The target is purine nucleoside phosphorylase from Desulfobacterales.

Target sequence: MRWVCDGMLRYLQFPMLAELHGFRHGIFTRFSVAQDGRKKPFNIGRGGPFLENETLSNRRRMIRATGFPTAVYARQVHGADVATWTADAVPSTFDETASADLQGDALLTRATGTGLVIQTADCQSVMLADPVARVVANVHAGWRGSIQNILERTVQTMKQRFGCRPEHLICGIGPSLGPCCAEFIHFRREIPKSYWVYRREGDRFDFWRMSTDQLVKTGVKRRNITVSGLCTRCNPQLFFSYRGQGRSAGRFAAVIGLTS

Starting nanobody, numbered sequentially rather than by an antibody scheme: QVQLVESGGGLAKPGGSLRLSCVATGTITSIDVLGWYRQAPGKDRELVAEIIGDRLTIYADSVKGRFTISRDDAKNAVYLQMSDLKSEDTAVYYCNIFRILDVRSDDAAGYYWGQGTRVTVSS

The predicted pose of the binder on its target:
């Protein structure tokens, strides 16, 4: 993972995605950092324990740092639905940015100037880019979405709607709950037996490996998949974590889009 | 409470090298964020370098490729190796620790600063 500092904002990048011409992405952290070193919570999740006006301000700052004039947010319900953005007129504008919400846990687009936003605190954000077909996707993959094959559904939708080829896809699995902390004490009722191969000690599951294998099954080359390897619960200095922080947790953002 | 003591500042010629050290009186933990900041006369304090765990380093653009931050948790120390010094590197350099005091609270964090060590780069 590669750091970027942009004024008071800090974000992580996957090197392989950062090298793609005409693509831009970032995974923002739990804090903004003043020039004097003071850190302030940087929540982008609405309806939680943070003030709405500060949350909207943080969303504007985040999307301006990426340079996208439009931000499209997933209305995440921990499902497996895939939504496509076609660059229709945006219903609202704040601080020179336009935003929209789409129902779905995975977002796809080939529209330039649009940042696809996934928010999380432990669930995966999985970014996909086809540099040939020039399509991006951003996927919210929690355990429910993972066992419903949201990544497979996303790749299949990219193929069917945009002519993407899985062997061209460059993928990043963002900071999330790692196999060190992903405890599922009710897994016998919640997780189908076909996924129990991912079980580790203490009823913990390796969802990073599960997501990798699901992408490879679709035809994505393993060498084109990067796992961040950053557990959100183990890194409270960087990430919000519901498992670590409970109901006081905010949400951090993963953004990907086409610039050209 | 953590106290930080910087050392290794002084006078250097352009193109020279200095190594700054910062020793903490308490235990540094693996999740502490360690950093170096500097303040030139008449300017605001600015980030020089930051290290998060053993893997993630951040450098100001003005020092990339010339400065290296490192940590030694066994010695409760953080270091700044400065190479190819320039006159614009003249400043007071401050060591910083950012620490999460309660992982369940976004506002429960501690900031610890040293007294600073002066670096002067002149011919």
């Amino acid at each position: 993972m590669r750091w970027v500092c942009d004024g008071m904002l800090r974000y992580l990048q996957f090197p392989m995605l950062a090298e793609l011409h005409g693509f831009r992405h970032g995974i923002f952290t739990r804090f903004s950092v003043a020039q004097d070193g003071r850190k302030k919570p940087f929540n982008i999740g609405r309806g939680g324990p943070f003030l709405e006006n500060e949350t909207l301000s943080n969303r504007r700052r985040m999307i301006r740092a990426t340079g996208f004039p439009t931000a499209v947010y997933a209305r995440q319900v921990h499902g497996a639905d895939v939504a496509t953005w076609t660059a229709d007129a945006v219903p609202s504008t704040f601080d020179e940015t336009a935003s929209a919400d789409l129902q779905g846990d995975a977002l796809l687009t080939r529209a330039t100037g649009t940042g696809l936003v996934i928010q999380t605190a432990d669930c995966q954000s999985v970014m996909l880019a086809d540099p040939v077909a020039r399509v991006v996707a951003n996927v919210h993959a929690g355990w429910r979405g993972s066992i419903q094959n949201i990544l497979e559904r996303t790749v299949q939708t990219m193929k069917q709607r945009f002519g993407c080829r899985p062997e061209h896809l460059i993928c990043g699995i963002g900071p999330s709950l790692g196999p060190c902390c992903a405890e599922f004490i009710h897994f016998r009722r919640e997780i189908p037996k076909s996924y129990w191969v991912y079980r580790r000690e203490g009823d913990r599951f390796d969802f990073w490996r599960m997501s990798t294998d699901q992408l490879v099954k679709t035809g994505v080359k393993r060498r084109n998949i990067t796992v961040s390897g950053l557990c959100t619960r183990c890194n409270p200095q960087l990430f919000f974590s519901y498992r670590g922080q409970g109901r006081s947790a905010g949400r951090f953002a993963a953004v990907i889009g086409l610039t050209s | 409470q953590v106290q930080l003591v910087e050392s290794g500042g002084g006078l250097a010629k352009p193109g020279g090298s200095l190594r700054l050290s910062c020793v903490a009186t308490g235990t540094i933990t693996s999740i502490d964020v360690l950093g170096w900041y500097r303040q030139a006369p008449g300017k605001d304090r600015e980030l020089v370098a930051e290290i998060i765990g053993d893997r993630l380093t951040i450098y100001a653009d003005s020092v990339k490729g010339r400065f290296t931050i490192s940590r030694d948790d066994a010695k409760n120390a953080v270091y700044l190796q400065m190479s190819d010094l320039k006159s614009e590197d003249t400043a007071v350099y401050y060591c910083n620790i950012f620490r999460i005091l309660d992982v369940r609270s976004d506002d429960a964090a501690g900031y610890y600063w040293g007294q600073g060590t002066r670096v002067t780069v002149s011919s």

All structures here are computed models, and the binding outcomes are predictions drawn from them, not measurements.

Trial 1 makes L56V in the binder's CDR2, where Leu56 rests against target Trp3. Introducing it sharply lowers predicted affinity relative to the starting design, the first incumbent. No reliable binding mode emerges. Valine is shorter and branches next to the backbone, so it may fail to cover the tryptophan ring.

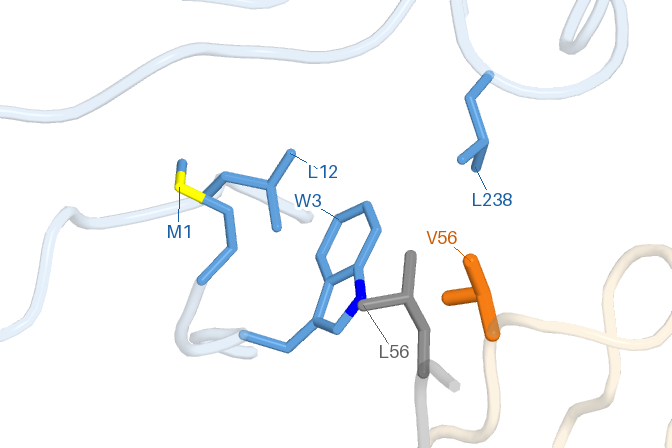
L56V near target Trp3 and Leu12, with the old side chain gray, the new one orange and target residues blue. Only one of the repeated predictions is pictured each time, with dashes for its possible hydrogen bonds; the description keeps to bonds found in a majority of the models.

Trial 2 makes R104L in CDR3, where Arg104 has a backbone hydrogen bond to target Ser248. Once it is introduced, the nanobody becomes a weaker binder in the prediction, with an uncertain placement. Leucine keeps the same backbone groups, so the contacts do not explain the loss.

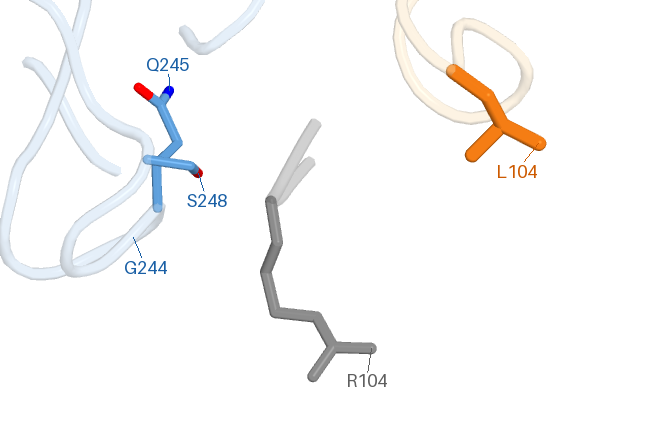
R104L overlaid on the earlier pose, near target Gln245 and Ser248.

Trial 3 makes F98L in CDR3, where Phe98 lies against target Phe31 and Lys39. The mutant should bind far less avidly than the incumbent. Its position on the target is unresolved. A broad aromatic face probably suits the neighboring ring and lysine stem better than leucine does.

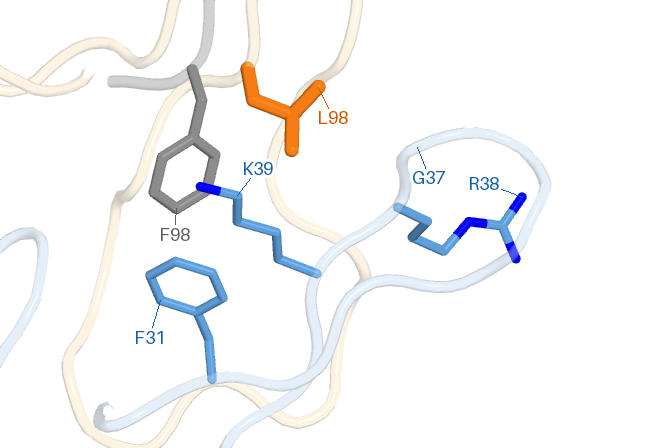
F98L near target Phe31 and Lys39.

Trial 4 combines V33H in CDR1 with F98W and V103N in CDR3. On the target, Val33 touches Gln237, Phe98 touches Phe31 and Lys39, and Val103 touches Pro236. The predicted effect on binding is about neutral, and the incumbent stays. The binder's His33 hydrogen-bonds to target Lys39 and the Gln237 backbone, Trp98 keeps the old contacts, and Asn103 bonds to Arg30 and the Ser248 backbone. However, binder Arg104 loses its bond to Ser248, and Asp106 its salt bridge to Arg30, so gains and losses may cancel.

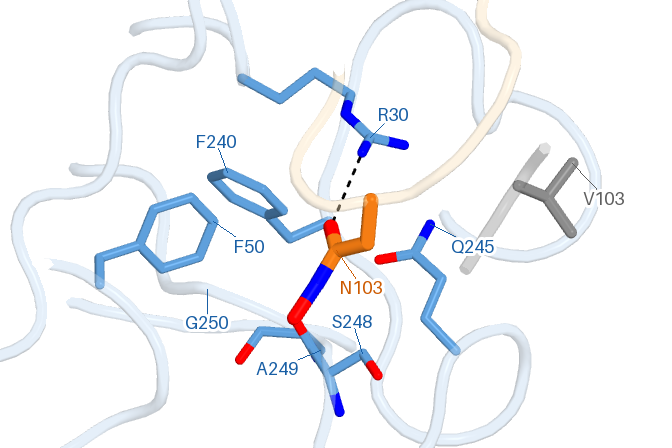
V103N near target Arg30, Phe240 and Ser248, with the old binder overlaid on the new pose.

Trial 5 combines R55I and I58V in CDR2 with F98L. Arg55 grazes target Gly229 and Leu230, Ile58 sits on target Trp3, Cys5 and Arg10, and Phe98 meets target Phe31 and Lys39. Introducing these edits greatly lowers predicted affinity and leaves no dependable pose. F98L does similar harm alone, so little can be inferred about the other two.

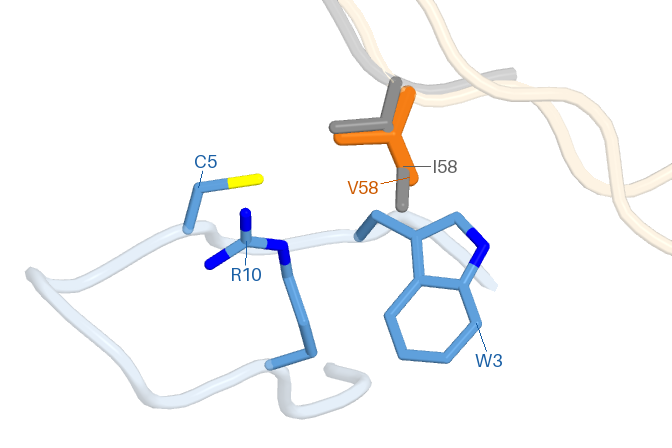
I58V near target Trp3, Cys5 and Arg10.

Trial 6 pairs D54N in CDR2 with Y111D in CDR3. Asp54 has no lasting contact, while Tyr111 lies along target Arg38 and Lys39 and hydrogen-bonds to the latter's backbone. With both introduced, the nanobody is expected to become a weaker binder. The modeled complex is uncertain. Losing the tyrosine's contacts may matter in this design, but neither edit is isolated.

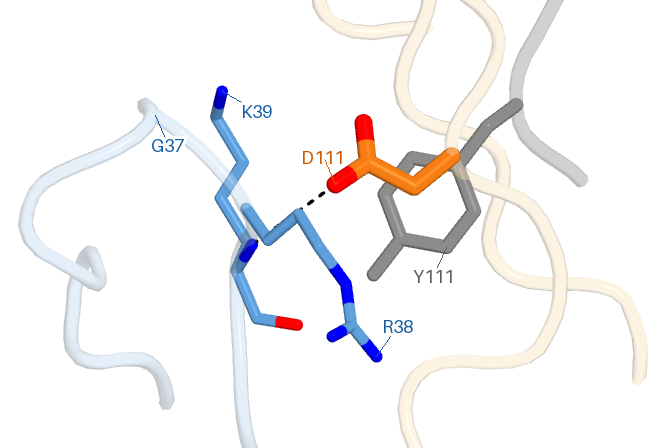
Y111D near target Arg38 and Lys39.

Trial 7 combines I52P in CDR2 with R104A and Y111F. Ile52 nestles among target Trp3, Gln237 and Leu238, Arg104 bonds through its backbone to target Ser248, and Tyr111 meets target Arg38 and Lys39. The mutant should bind much less avidly than the incumbent. It has no well-defined placement. Proline could distort CDR2 and phenylalanine lacks tyrosine's hydroxyl, but the causes cannot be separated.

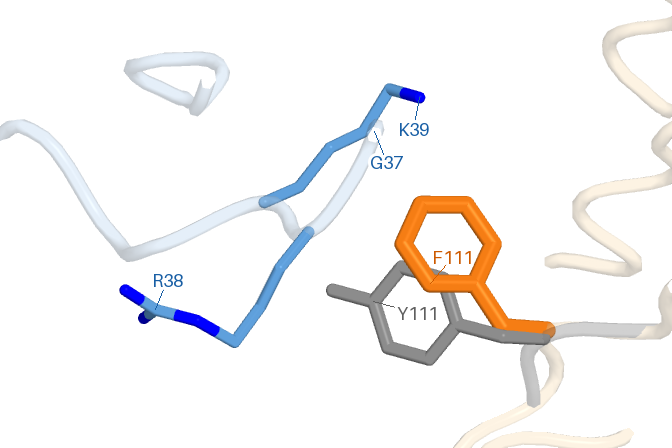
Y111F overlaid on the earlier pose, near target Arg38 and Lys39.

Trial 8 pairs R55G with I58K. Arg55 only brushes target Gly229 and Leu230, while Ile58 contacts target Trp3, Cys5 and Arg10. The predicted effect is strongly detrimental, with no trustworthy pose. Lysine would put a positive charge near Arg10 and glycine may loosen the loop; either could be responsible.

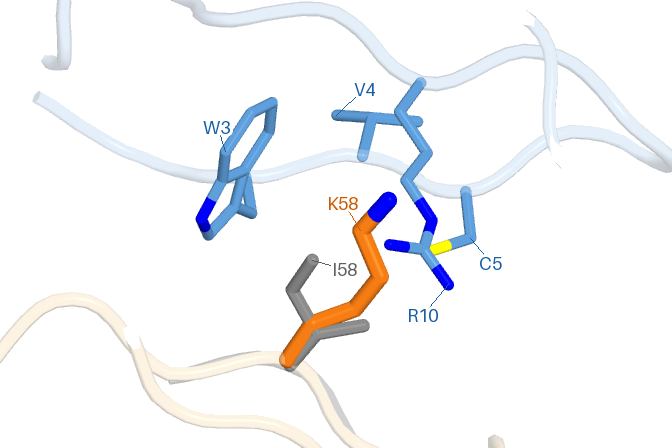
I58K overlaid on the earlier pose, near target Trp3, Cys5 and Arg10.

Trial 9 makes F98N, replacing the ring that meets target Phe31 and Lys39. Introducing it lowers predicted affinity steeply, and the model cannot settle on a complex. With leucine also faring badly and tryptophan tolerated alongside other edits, the position seems to need a large aromatic side chain.

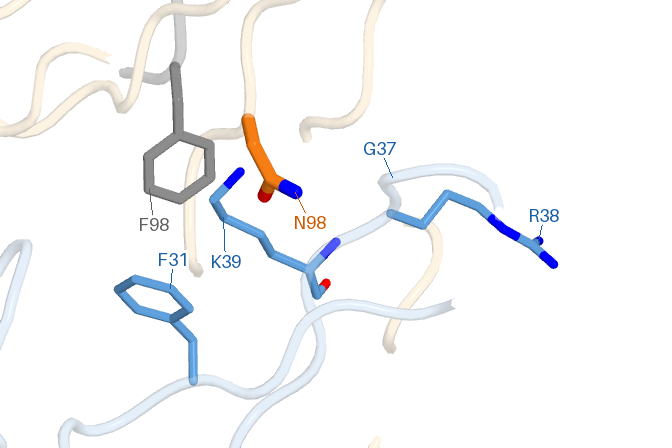
F98N near target Phe31 and Lys39.

Trial 10 makes I58A at the contact with target Trp3, Cys5 and Arg10. Once it is introduced, the nanobody becomes a tighter binder in the prediction and takes over as incumbent. Ala58 touches only Trp3. Removing bulk may let CDR2 seat better against the target's strands, despite the reduced contact.

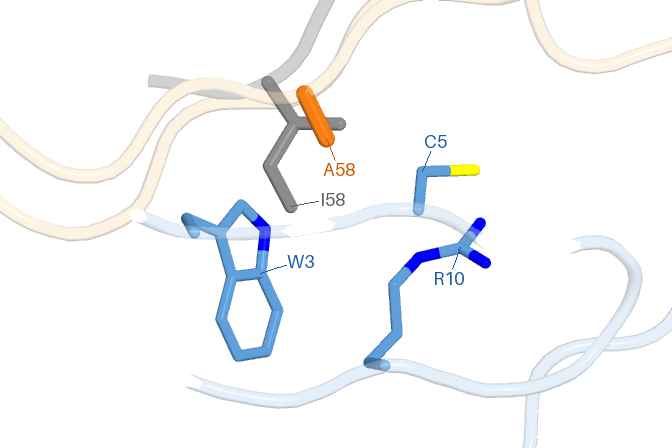
I58A near target Trp3, Cys5 and Arg10.

Trial 11 makes L56I, where Leu56 now touches target Leu12 as well as Trp3. The mutant should bind far less avidly than the incumbent. Its docking is unreliable. Isoleucine matches leucine in size and is similarly hydrophobic, so shape is the likely issue: like valine, it branches beside the backbone.

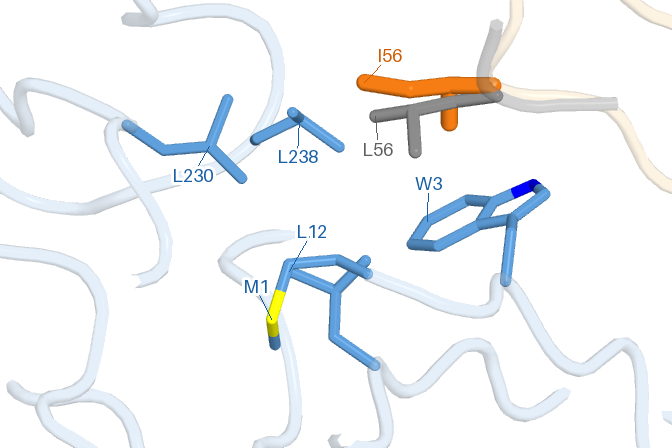
L56I overlaid on the earlier pose, near target Trp3 and Leu12.

Trial 12 makes D106W in CDR3, where Asp106 forms a salt bridge with target Arg30 and touches Pro41 and Phe50. The predicted effect is favorable, and the edit is carried forward. Trp106 spreads across target Arg30, Phe31, Lys39, Lys40 and Pro41 and hydrogen-bonds to the Lys39 backbone, while binder Phe98 and Ile100 lose contact with Phe31. Covering this patch of rings and long basic side chains apparently outweighs an exposed salt bridge.

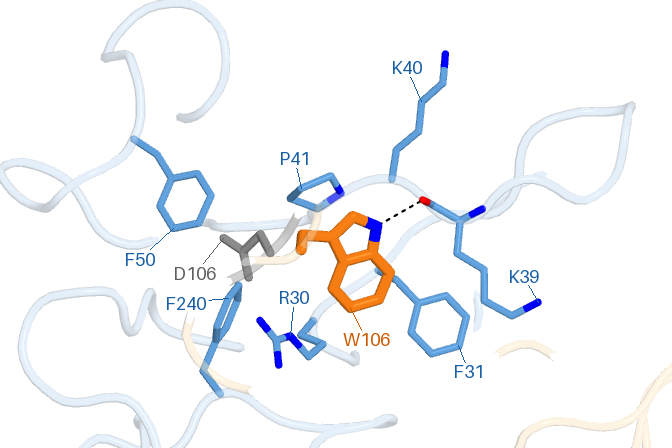
D106W among target Arg30, Phe31, Lys39, Lys40 and Pro41.

Trial 13 makes L56Q, again at the contact with target Trp3 and Leu12. Introducing it markedly lowers predicted affinity, and no clear binding mode remains. A polar amide probably suits this hydrophobic spot poorly. Taken with valine and isoleucine, it suggests that both leucine's shape and its nonpolar character matter.

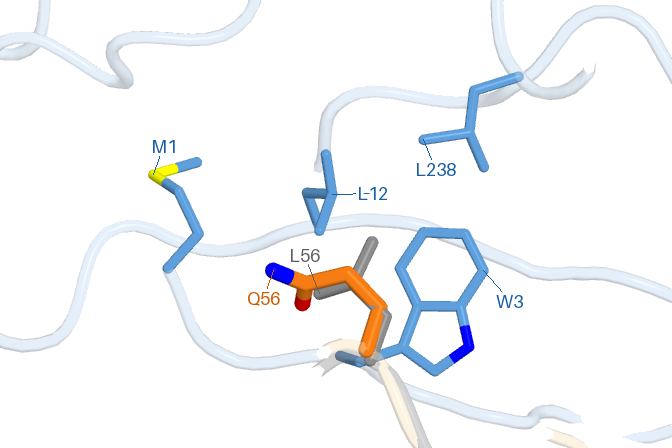
L56Q near target Trp3 and Leu12.

Trial 14 combines T29S in CDR1 with D107Y and Y111D in CDR3. Thr29 and Asp107 have no persistent contacts, while Tyr111 touches target Arg38 and bonds to the Lys39 backbone. With these introduced, the nanobody is predicted to become a tighter binder, and all three are kept. Ser29 and Asp111 make no stable contact, and Tyr107 just reaches target Pro41. Elsewhere, binder Arg45 bonds to the target's Asp36 backbone and Leu47 meets Cys5, while binder Glu50 trades its Lys39 salt bridge for a hydrogen bond to Trp3. A shift in seating may explain the gain, though no single edit can be credited. Tyr111 appears dispensable here, perhaps because Trp106 also bonds to the Lys39 backbone.

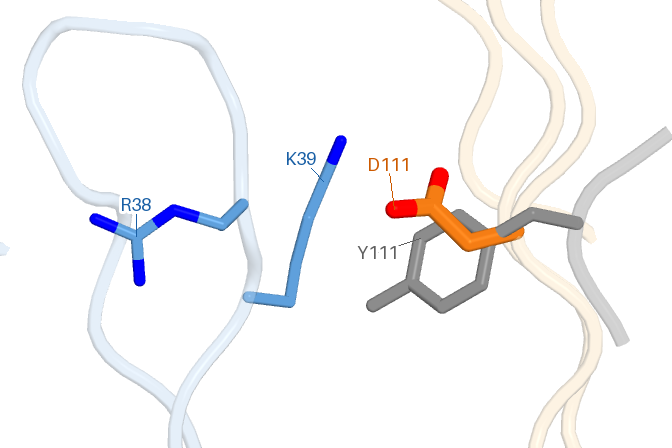
Y111D near target Arg38 and Lys39.

Trial 15 pairs V33I with T57S in CDR2. Val33 touches target Gln237, and Thr57 skims target Trp3. The mutant should bind more avidly than the incumbent, and replaces it. Ile33 extends to target Phe31 and Lys39 while keeping Gln237, Ser57 still only skims Trp3, and binder Ile100 gains target Pro236. Fuller packing by isoleucine is a plausible reason, though it is not tested alone.

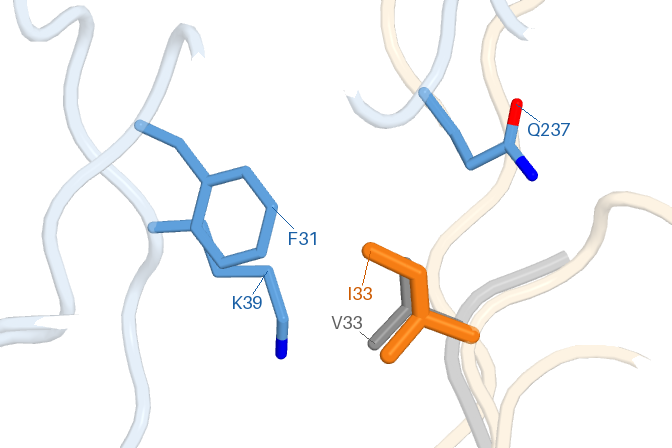
V33I near target Phe31, Lys39 and Gln237.

Trial 16 combines D32N in CDR1 with R55G and W106P. Asp32 and Arg55 have no sustained contacts, while Trp106 covers target Arg30, Phe31, Lys39 and Pro41 and bonds to the Lys39 backbone. The predicted effect is severely detrimental. Asn32 and Gly55 stay clear of the target, Pro106 touches only target Phe50, and binder Ile31 lets go of target Pro236 and Gln237. Losing the tryptophan is the likeliest cause, although R55G also features in the large drop of trial 8.

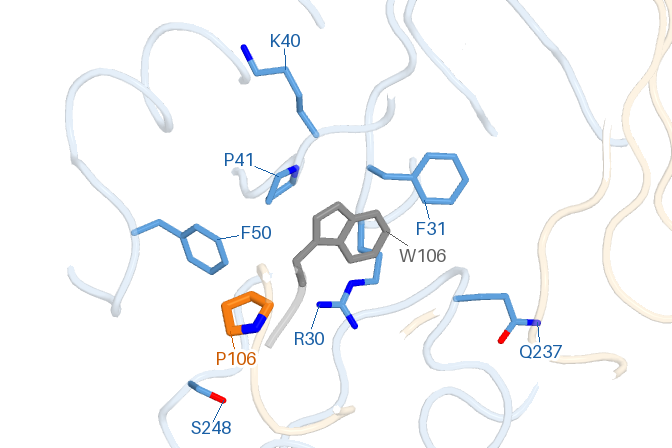
W106P near target Arg30, Phe31, Pro41 and Phe50.

Trial 17 pairs I31L in CDR1 with G53N in CDR2. Ile31 rests on target Pro236 and Gln237, with a backbone hydrogen bond to the latter, and Gly53 has no regular contact. Introducing the pair raises predicted affinity, and both are kept. Leu31 retains the packing without the hydrogen bond, Asn53 stays off the target, and binder Ile100 loses target Pro236. These contacts do not explain the improvement.

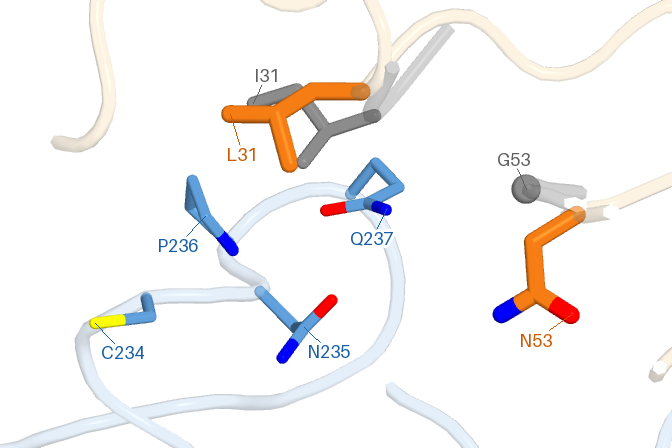
I31L and G53N, with target Pro236 and Gln237.

The best design overall carries T29S, I31L, V33I, G53N, T57S, I58A, D106W, D107Y and Y111D. It has a confidently modeled interface and is predicted to bind far better than the start.

Final sequence: QVQLVESGGGLAKPGGSLRLSCVATGTISSLDILGWYRQAPGKDRELVAEIINDRLSAYADSVKGRFTISRDDAKNAVYLQMSDLKSEDTAVYYCNIFRILDVRSWYAAGDYWGQGTRVTVSS

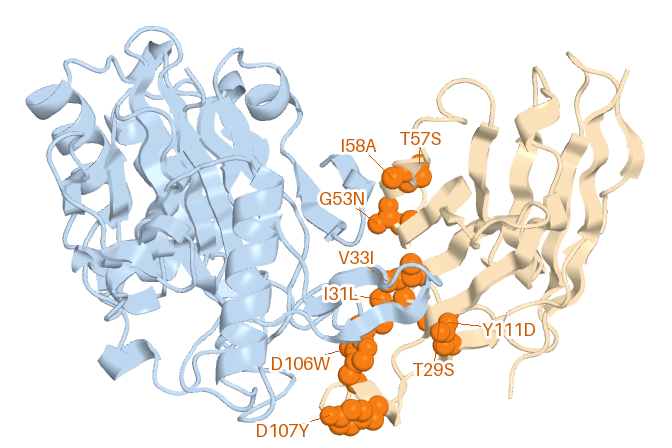
The final complex, with the target pale blue, the binder pale orange and side chains that differ from the start as orange spheres.

The predictions favor a binder that covers three patches with well-fitted, mostly nonpolar side chains. At target Trp3, Cys5 and Leu12, they favor leucine at binder position 56 and a small alanine at 58. Binder Ile52 also packs here, and Glu50 forms salt bridges with target Arg10 and Lys39 in the final model, though neither is tested alone. Around target Phe31 and Lys39, they favor aromatics at binder positions 98 and 106, with Trp106 reaching on to Arg30 and Pro41, and probably isoleucine at 33. At target Pro236 and Gln237, the best design uses aliphatic residues: Leu31, Ile33, Ile100 and Val103.

In the binder, the predictions argue against β-branched or polar replacements for Leu56, smaller nonaromatic residues at 98 and leucine in place of Arg104. Proline at 52 or 106, glycine at 55 and lysine at 58 are also suspect, but appear only in combinations.